The target is the MD-2-related lipid-recognition domain-containing protein from Lutzomyia longipalpis.

Target sequence: MVRATGIPAQTPPPQMLTYVNITGCAGTACTINEGSTESVEVAFTSAGNYPRLYVNGTATVAGVQLAPQQISTCDSSVTGTNRCPIVPGRVVLSTSRSDLSIVRGTYTATIQLRIGSNTAVTPILFCSQATLTITVN

Starting minibinder: GEEEEWKKSRNLLNLLPFYGDLLKDAEAYALRKDGKYHFRGSYKSKKSGETRTLEMESDADNPDSNREFLRGKLEFLNEFVEDIERDRQ

The two are predicted to dock like this:
Amino acid sequence: MVRATGIPAQTPPPQMLTYVNITGCAGTACTINEGSTESVEVAFTSAGNYPRLYVNGTATVAGVQLAPQQISTCDSSVTGTNRCPIVPGRVVLSTSRSDLSIVRGTYTATIQLRIGSNTAVTPILFCSQATLTITVN
Amino acid sequence: GEEEEWKKSRNLLNLLPFYGDLLKDAEAYALRKDGKYHFRGSYKSKKSGETRTLEMESDADNPDSNREFLRGKLEFLNEFVEDIERDRQ
Repeated sequence: MVRATGIPAQTPPPQMLTYVNITGCAGTACTINEGSTESVEVAFTSAGNYPRLYVNGTATVAGVQLAPQQISTCDSSVTGTNRCPIVPGRVVLSTSRSDLSIVRGTYTATIQLRIGSNTAVTPILFCSQATLTITVN
Repeated sequence: GEEEEWKKSRNLLNLLPFYGDLLKDAEAYALRKDGKYHFRGSYKSKKSGETRTLEMESDADNPDSNREFLRGKLEFLNEFVEDIERDRQ
């Protein structure tokens, strides 16, 4: 998706992420085990130099809209290539969590990612949105 | 003991990195024990001064109950985050 739901129109429009990989997902169908380690990897191509970028995430899970969460590409919990600082070229970012208190069941989640060069993420440089079906065993 | 098990689950609030100091005014724990999911959360509202609490459990083998359990937990955590955001405006 070139533009996430609810984002104001921009000139130029944000670019889509090259990919988003989530542990346990095959496309939009995801299977995870209770207590497993989950990781998210995103990739994009930067046209510029940035001391850091900010990754803003929002989600609706099981009908509940979650508060936004945001992290810098320089945060110690983020790994990857070309992340801190970022130079022109491919960027790969990864983060993981190893003890999520999710519960057994099947849920729908809509996840939106927005990336920008300031804490307001304005303008939005890169974005992605996906609706996932998540089964937790 | 039991209190030690609850403290191990405090990581639910630590999943909100842009609010890294939120734990000063709140506790939120999730525990899986004896075939059930348990949630215990409380925070003191900065707007009203009221303490807000939620305690829930769900039989882990009951998917309908688990869905309601997850909704309740997520809604409680959202209310806490929204209370903090408004206080910082």

Every structure and binding outcome here comes from computation rather than experiment.

## Design 1: L12I/R67E

The binder's loop residue L12 rests on target S101, while R67, on its second helix, hydrogen-bonds to the backbone of target T106. If the binder carried L12I/R67E, would it bind more strongly?

Yes, predicted binding gets stronger. The binder shifts: I12 only grazes S101, E67 lies against target Y107, and binder R10 forms salt bridges with target E34 and D99, while binder R32 loses its bridge to E34. The new bridges may explain the gain, though neither change can be credited alone. This design becomes the template, the base for further changes.

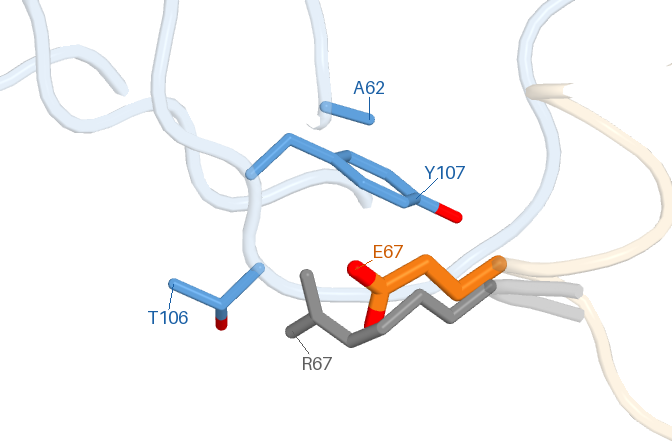
R67E beside target A62, T106 and Y107, with the old side chain gray, the new one orange and target residues blue. The close-ups each come from a single predicted structure, whose polar contacts are dashed; the description keeps to bonds found in a majority of the models.

## Design 2: L15F/D21I/V81L

In the binder's loop, L15 touches target S101 and I102, and D21 hydrogen-bonds to target D75 and S76. Helical V81 has no steady partner. Does L15F/D21I/V81L help or hurt?

It hurts predicted binding badly. F15 keeps I102, I21 meets target I71 and T95, and L81 reaches target Q69. The binder also moves, pulling its L16 and F18 off Q69, which may outweigh the new contacts.

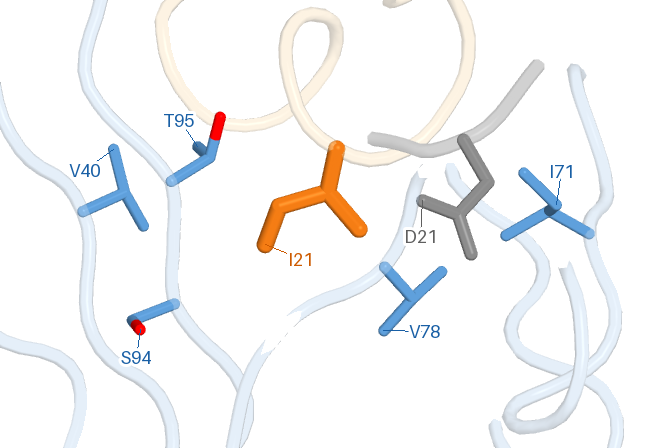
D21I near target V40, I71 and T95, with the old binder laid onto the new pose.

## Design 3: N11R/K46E/E67R

Binder N11 brushes target S101, K46 sits in a loop without a steady contact, and E67 leans on target Y107. Does N11R/K46E/E67R improve or worsen binding?

It worsens modelled binding sharply. R67 keeps Y107 and R11 skims target D99 and S101, but binder R10 stops packing against those two. A second arginine next door may unsettle the loop.

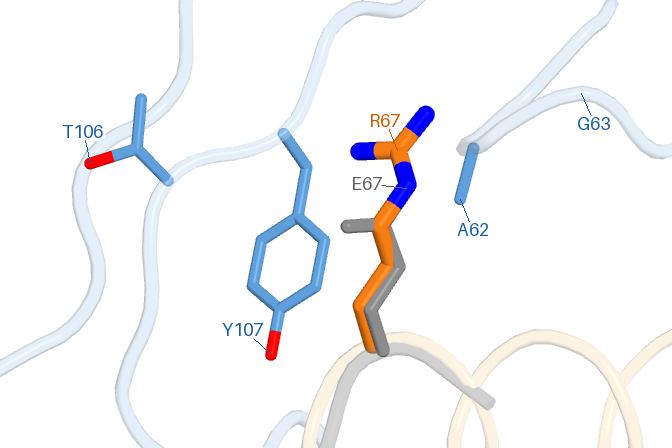
E67R beside target A62, T106 and Y107.

## Design 4: L15F/K73R/E85N

Binder L15 sits against target S101 and I102. On the second helix, K73 just reaches target S101 and V103, and E85 grazes target P68. What does L15F/K73R/E85N do to binding?

It enhances predicted binding, and this becomes the template. F15 nestles against target V61, L66 and I102, a greasy patch suited to an aromatic ring. R73 hydrogen-bonds to the backbone and side chain of S101 and lies along V103, while N85 has no lasting contact. L15F also appears in design 2, so any benefit from the ring seems to depend on the accompanying changes.

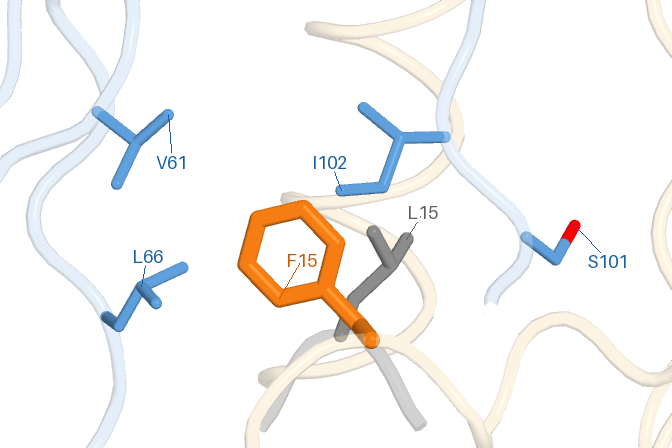
L15F among target V61, L66, S101 and I102.

## Design 5: N11G/L22V

The binder's loop residues N11 and L22 only brush target S101 and Q69, respectively. Does the N11G/L22V variant gain or lose affinity?

It loses predicted affinity. Both light contacts survive, but binder R10 no longer nestles against target G35, D99 and S101. Glycine's flexibility may loosen that stretch of loop.

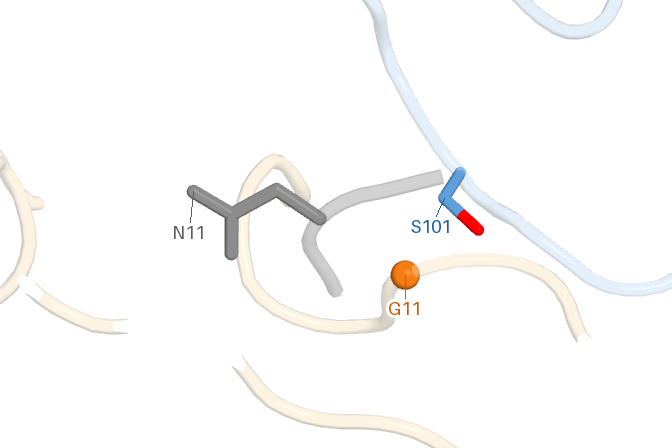
N11G beside target S101.

## Design 6: Y19W/F69W/R73L

Binder Y19 rests on target Q69, F69 and R73 share target V103, and R73 hydrogen-bonds to target S101. How does Y19W/F69W/R73L affect the thermodynamic favorability of binding?

It goes far down in the prediction. W69 keeps V103, but W19 merely grazes target R97, L73 has no steady partner, and binder R10 loses its bridge to target D99. Leucine's side chain cannot donate hydrogen bonds, a likely part of the cost.

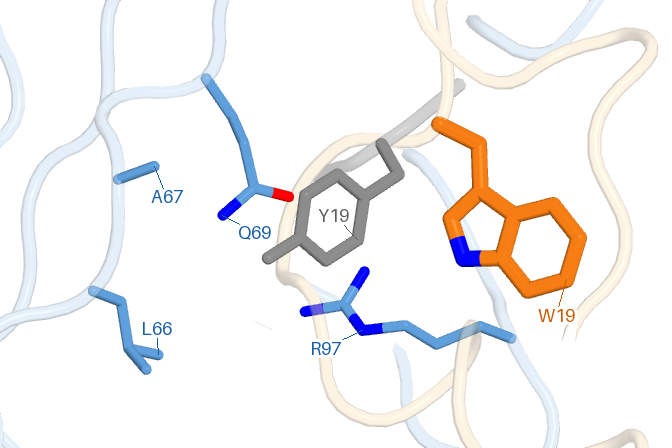
Y19W near target L66, Q69 and R97.

## Design 7: K8N/N11G/D21I

K8, on the binder's first helix, has no steady contact, and N11 skims target S101. Binder D21 hydrogen-bonds to target S76 near the like-charged target D75. Would K8N/N11G/D21I strengthen binding?

No, binding is predicted to weaken greatly. N8 and G11 gain nothing, and although I21 finds target I71, binder R10 loses its bridge to target D99. As in design 5, glycine may be disturbing its neighbor.

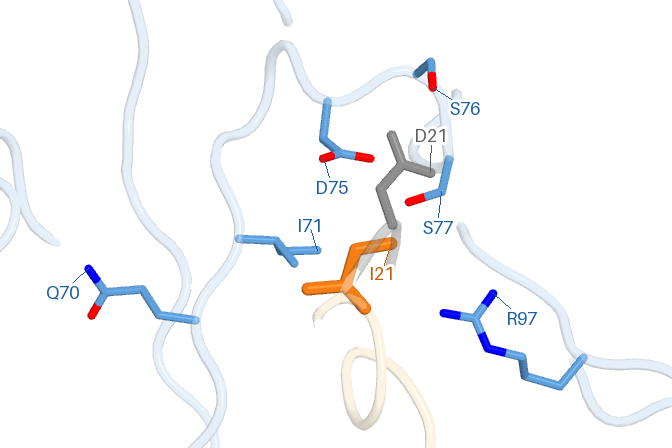
D21I near target I71, D75 and S76.

## Design 8: D21I/L22V

Binder D21 bonds to target S76, and L22 lightly touches target Q69. Does D21I/L22V help or hurt?

Neither: predicted binding is about the same, and the template stays. I21 lies against target I71, S77 and T95, while V22 remains peripheral. New packing and relief from charge repulsion may offset the lost hydrogen bond. This also points suspicion toward N11G in designs 5 and 7.

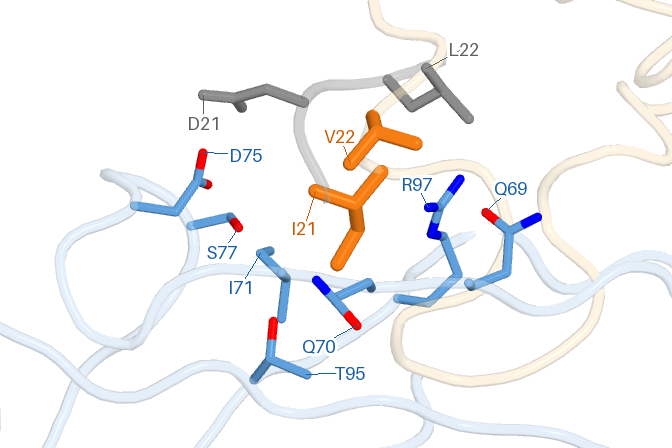
D21I/L22V near target Q69, I71, S77 and T95.

## Design 9: K7T/D21I/L22V

K7, on the binder's first helix, lacks a steady partner, while D21 and L22 sit by target S76 and Q69. Does K7T/D21I/L22V improve or worsen binding?

Neither; it looks neutral in the model. I21 again meets target I71 and T95, and T7 stays unengaged. Comparison with design 8 suggests that K7T matters little.

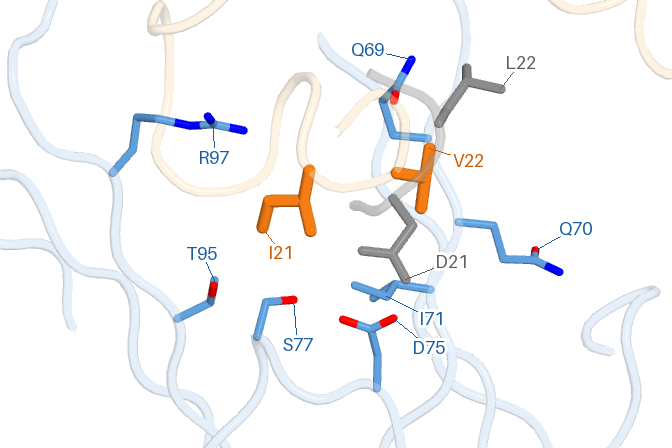
D21I/L22V near target Q69, I71 and T95, with the old binder laid onto the new pose.

## Design 10: R10F/N14D/N66M

Binder R10 bridges target E34 and D99, N14 hydrogen-bonds to the target backbone at D99 and S101, and helical N66 does so at R104. What does R10F/N14D/N66M do to binding?

It severely impairs predicted binding. The binder cannot be placed reliably, so its new contacts are unknown. Removing a positive charge and adding a negative one near acidic target residues is a plausible cause.

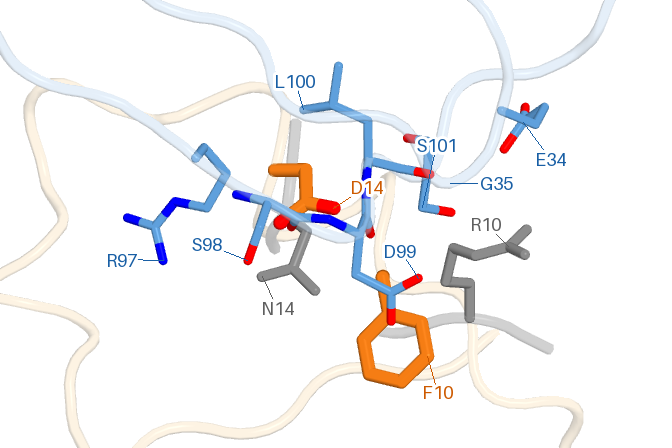
R10F/N14D near target E34, D99 and S101, with the variant laid onto the template's pose.

## Design 11: R32F/L70V/L74N

The binder's strand residue R32 grazes target V103. On the second helix, L70 covers target V103 and Y107, and L74 covers target V61, V64 and L66. Does R32F/L70V/L74N gain or lose affinity?

It loses a great deal of predicted affinity, and no trustworthy arrangement emerges. Shortening one leucine and making the other polar probably undermines the helix's hydrophobic face.

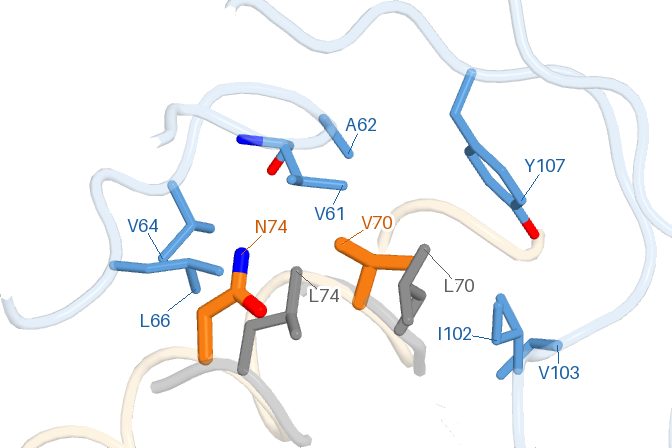
L70V/L74N near target V61, L66, V103 and Y107, with the variant laid onto the template's pose.

## Design 12: N14D/F69L

Binder N14 touches target R97 and bonds to the target backbone at D99 and S101, while F69 rests on target V103. How does N14D/F69L affect the favorability of binding?

Computed favorability drops steeply. L69 still reaches V103, but D14 trades its hydrogen bonds for contact with target L100. Aspartate lacks asparagine's side-chain donor and may be repelled by D99, though the lost ring could also contribute.

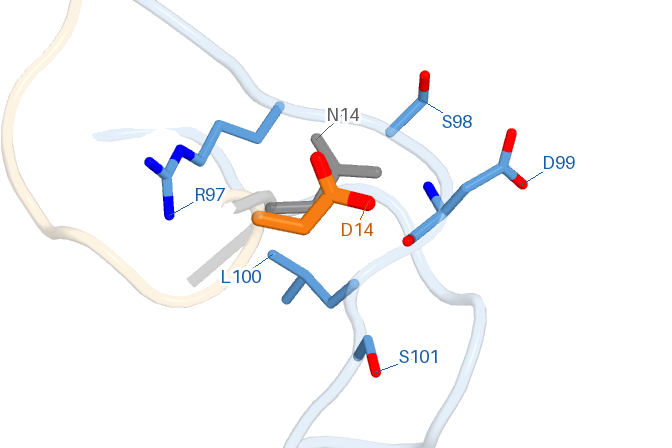
N14D near target R97, D99, L100 and S101.

## Design 13: F69M/R71Y/N78W

Along the binder's second helix, F69 meets target V103, R71 meets target A62 and V64, and N78 hydrogen-bonds to the target backbone at Q65 and A67. Would F69M/R71Y/N78W make binding stronger?

No, it is expected to be much weaker. M69 hardly reaches V103, Y71 keeps only V64, and W78 lies across target L66, A67 and P68 without the hydrogen bonds. Bulk may be a poor substitute for that polar fit.

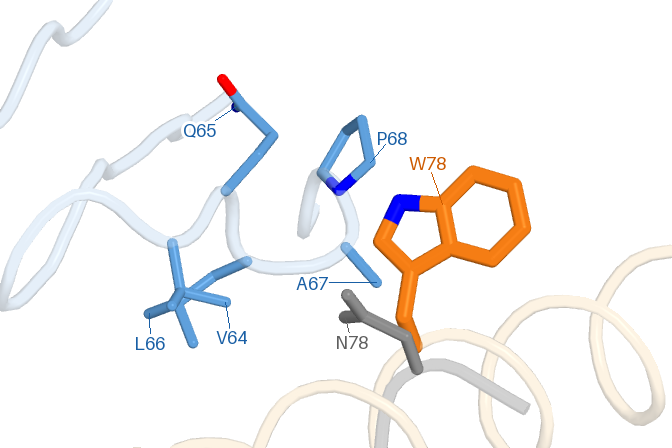
N78W beside target Q65, L66, A67 and P68.

## Design 14: F15L/R73M/I84V

Binder F15 sits against target V61, L66 and I102, R73 bonds to target S101, and helical I84 has no steady contact. Does F15L/R73M/I84V help or hurt?

It hurts modelled binding greatly. L15 touches target L100 and I102, and neither M73 nor V84 holds the target. The binder shifts, and its R10 loses the bridge to target E34. Giving up the contacts won in design 4 is the likely cost.

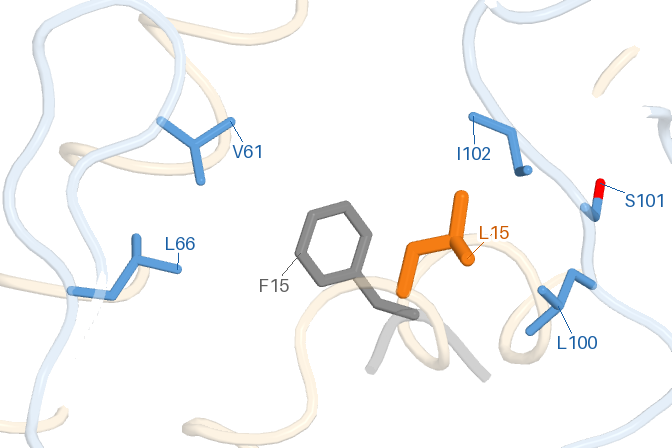
F15L among target V61, L66, L100 and I102.

## Design 15: F69I/L74F

Binder F69 leans on target V103, and L74 fits against target V61, V64 and L66. Does F69I/L74F improve or worsen binding?

It worsens predicted binding markedly. Both new residues keep the same partners, so their contacts do not explain the drop. Binder F15 loses V61 and binder E75 loses V64, hinting that the larger F74 crowds them.

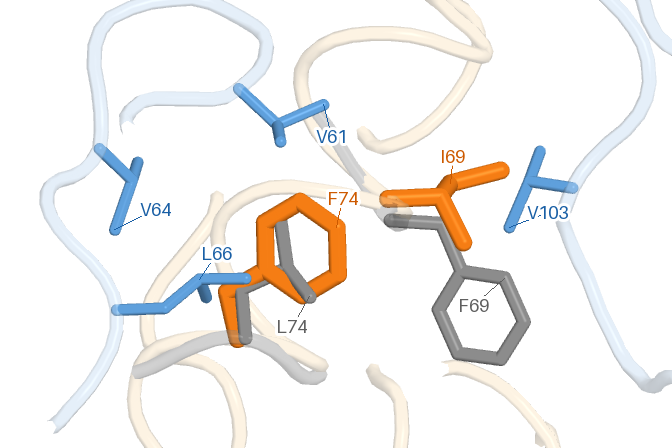
F69I/L74F beside target V61, V64, L66 and V103.

## Design 16: R10I/D21H/E75M

Binder R10 pairs with target E34 and D99, D21 bonds to target S76, and helical E75 touches target V64. What does R10I/D21H/E75M do to binding?

It impairs predicted binding. I10 makes a backbone hydrogen bond to target S101, H21 meets target Q69 and I71, and M75 keeps V64. The missing salt bridges are the likeliest cause.

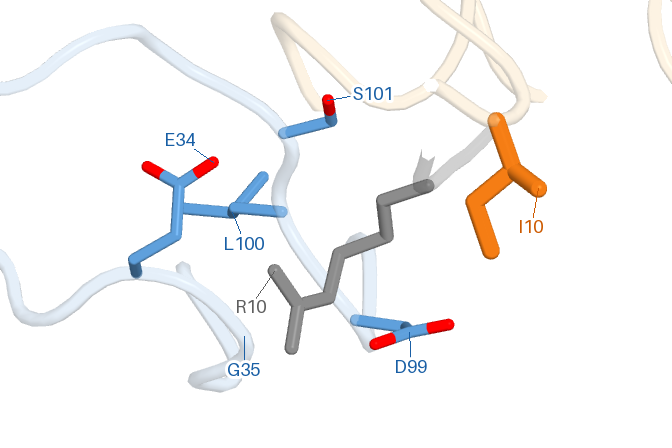
R10I near target E34, D99 and S101.

## Design 17: R10Q/F18W/R71W

Binder R10 bridges target E34 and D99, loop residue F18 lies against target Q69 and L113, and R71 covers target A62 and V64. Does R10Q/F18W/R71W gain or lose affinity?

It loses heavily in computed affinity, leaving no dependable model of the complex. Glutamine cannot form salt bridges, and the tryptophans may be too large to fit.

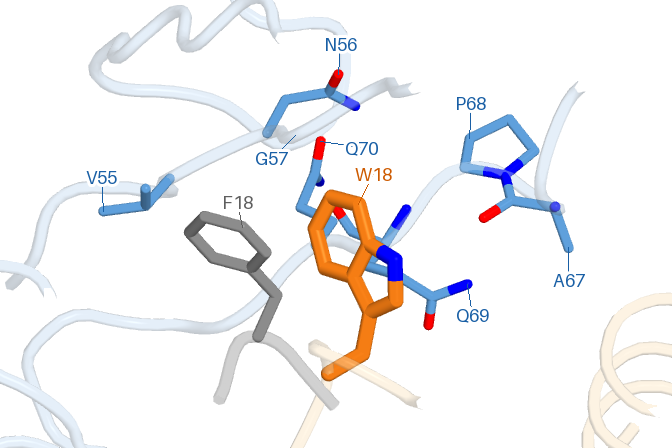
F18W near target V55, P68 and Q69, with the variant laid onto the template's pose.

## Design 18: D21I/E75R

Binder D21 bonds to target S76, and E75 rests on target V64. How does D21I/E75R affect the favorability of binding?

It is essentially unaffected in the prediction, so the template stays. I21 meets target I71, S77 and T95, and R75 keeps V64. That contact probably uses the side chain's carbon stem, whatever charge sits at the tip.

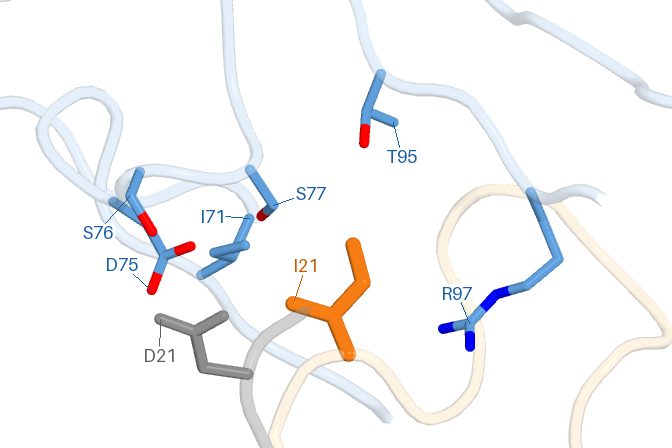
D21I near target I71, S77 and T95.

## Design 19: L70M/R71Y/V81P

On the binder's second helix, L70 touches target V103 and Y107, R71 touches target A62 and V64, and V81 touches target A67. Would L70M/R71Y/V81P strengthen binding?

No, predicted binding weakens drastically, and the binder's placement becomes uncertain. Proline may disrupt the helix, although the changes cannot be separated, and R71Y also appears in the much weaker predicted complex of design 13.

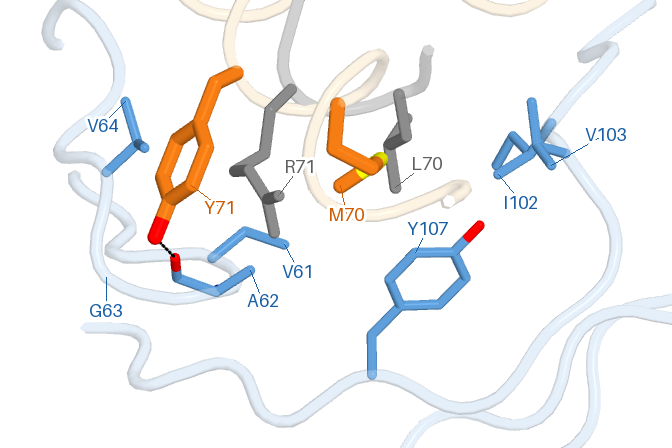
L70M/R71Y near target A62, V64, V103 and Y107, with the variant laid onto the template's pose.

## What this target wants

The best is design 4, which carries L12I/L15F/R67E/K73R/E85N. It is predicted to bind far better than the starting minibinder, with a confidently modelled interface.

Its sequence: GEEEEWKKSRNILNFLPFYGDLLKDAEAYALRKDGKYHFRGSYKSKKSGETRTLEMESDADNPDSNEEFLRGRLEFLNEFVEDINRDRQ

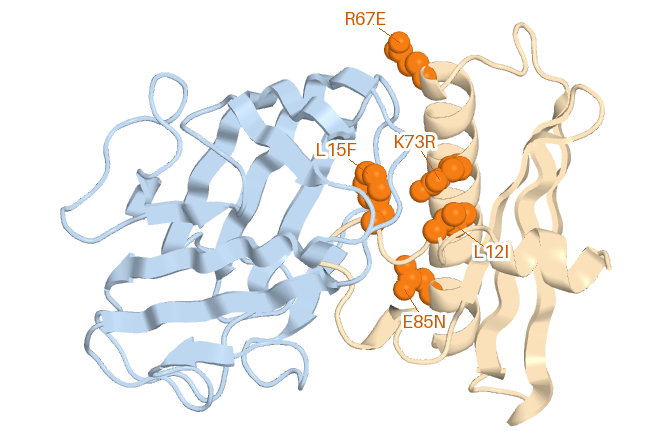
The final complex, with the target pale blue, the binder pale orange and side chains that differ from the start as orange spheres.

The predictions favor a binder that grips with both its loop and its second helix, though grouped changes make each position's role an inference. In the loop, they favor a positive R10 facing target E34 and D99, a neutral hydrogen-bonding N14 along the target backbone, and an aromatic F15 against target V61, L66 and I102. Binder P17, F18 and Y19 extend the contact to target T95 and Q69.

On the helix, they favor hydrophobic side chains of the existing sizes: F69 and L70 on target V103, and L74 on target V61, V64 and L66. Around these sit hydrogen-bonding residues, with binder N66 reaching target R104, R73 reaching target S101, and N78 reaching target Q65 and A67.

Binder positions 7, 21, 22 and 75 tolerate some changes, without a predicted gain. The predictions argue against removing the charge at binder position 10, or placing glycine at 11, an acid at 14 or a purely hydrophobic residue at 73. They also disfavor designs that reshape the helix's contact face with bulkier rings, a polar replacement for leucine, or proline.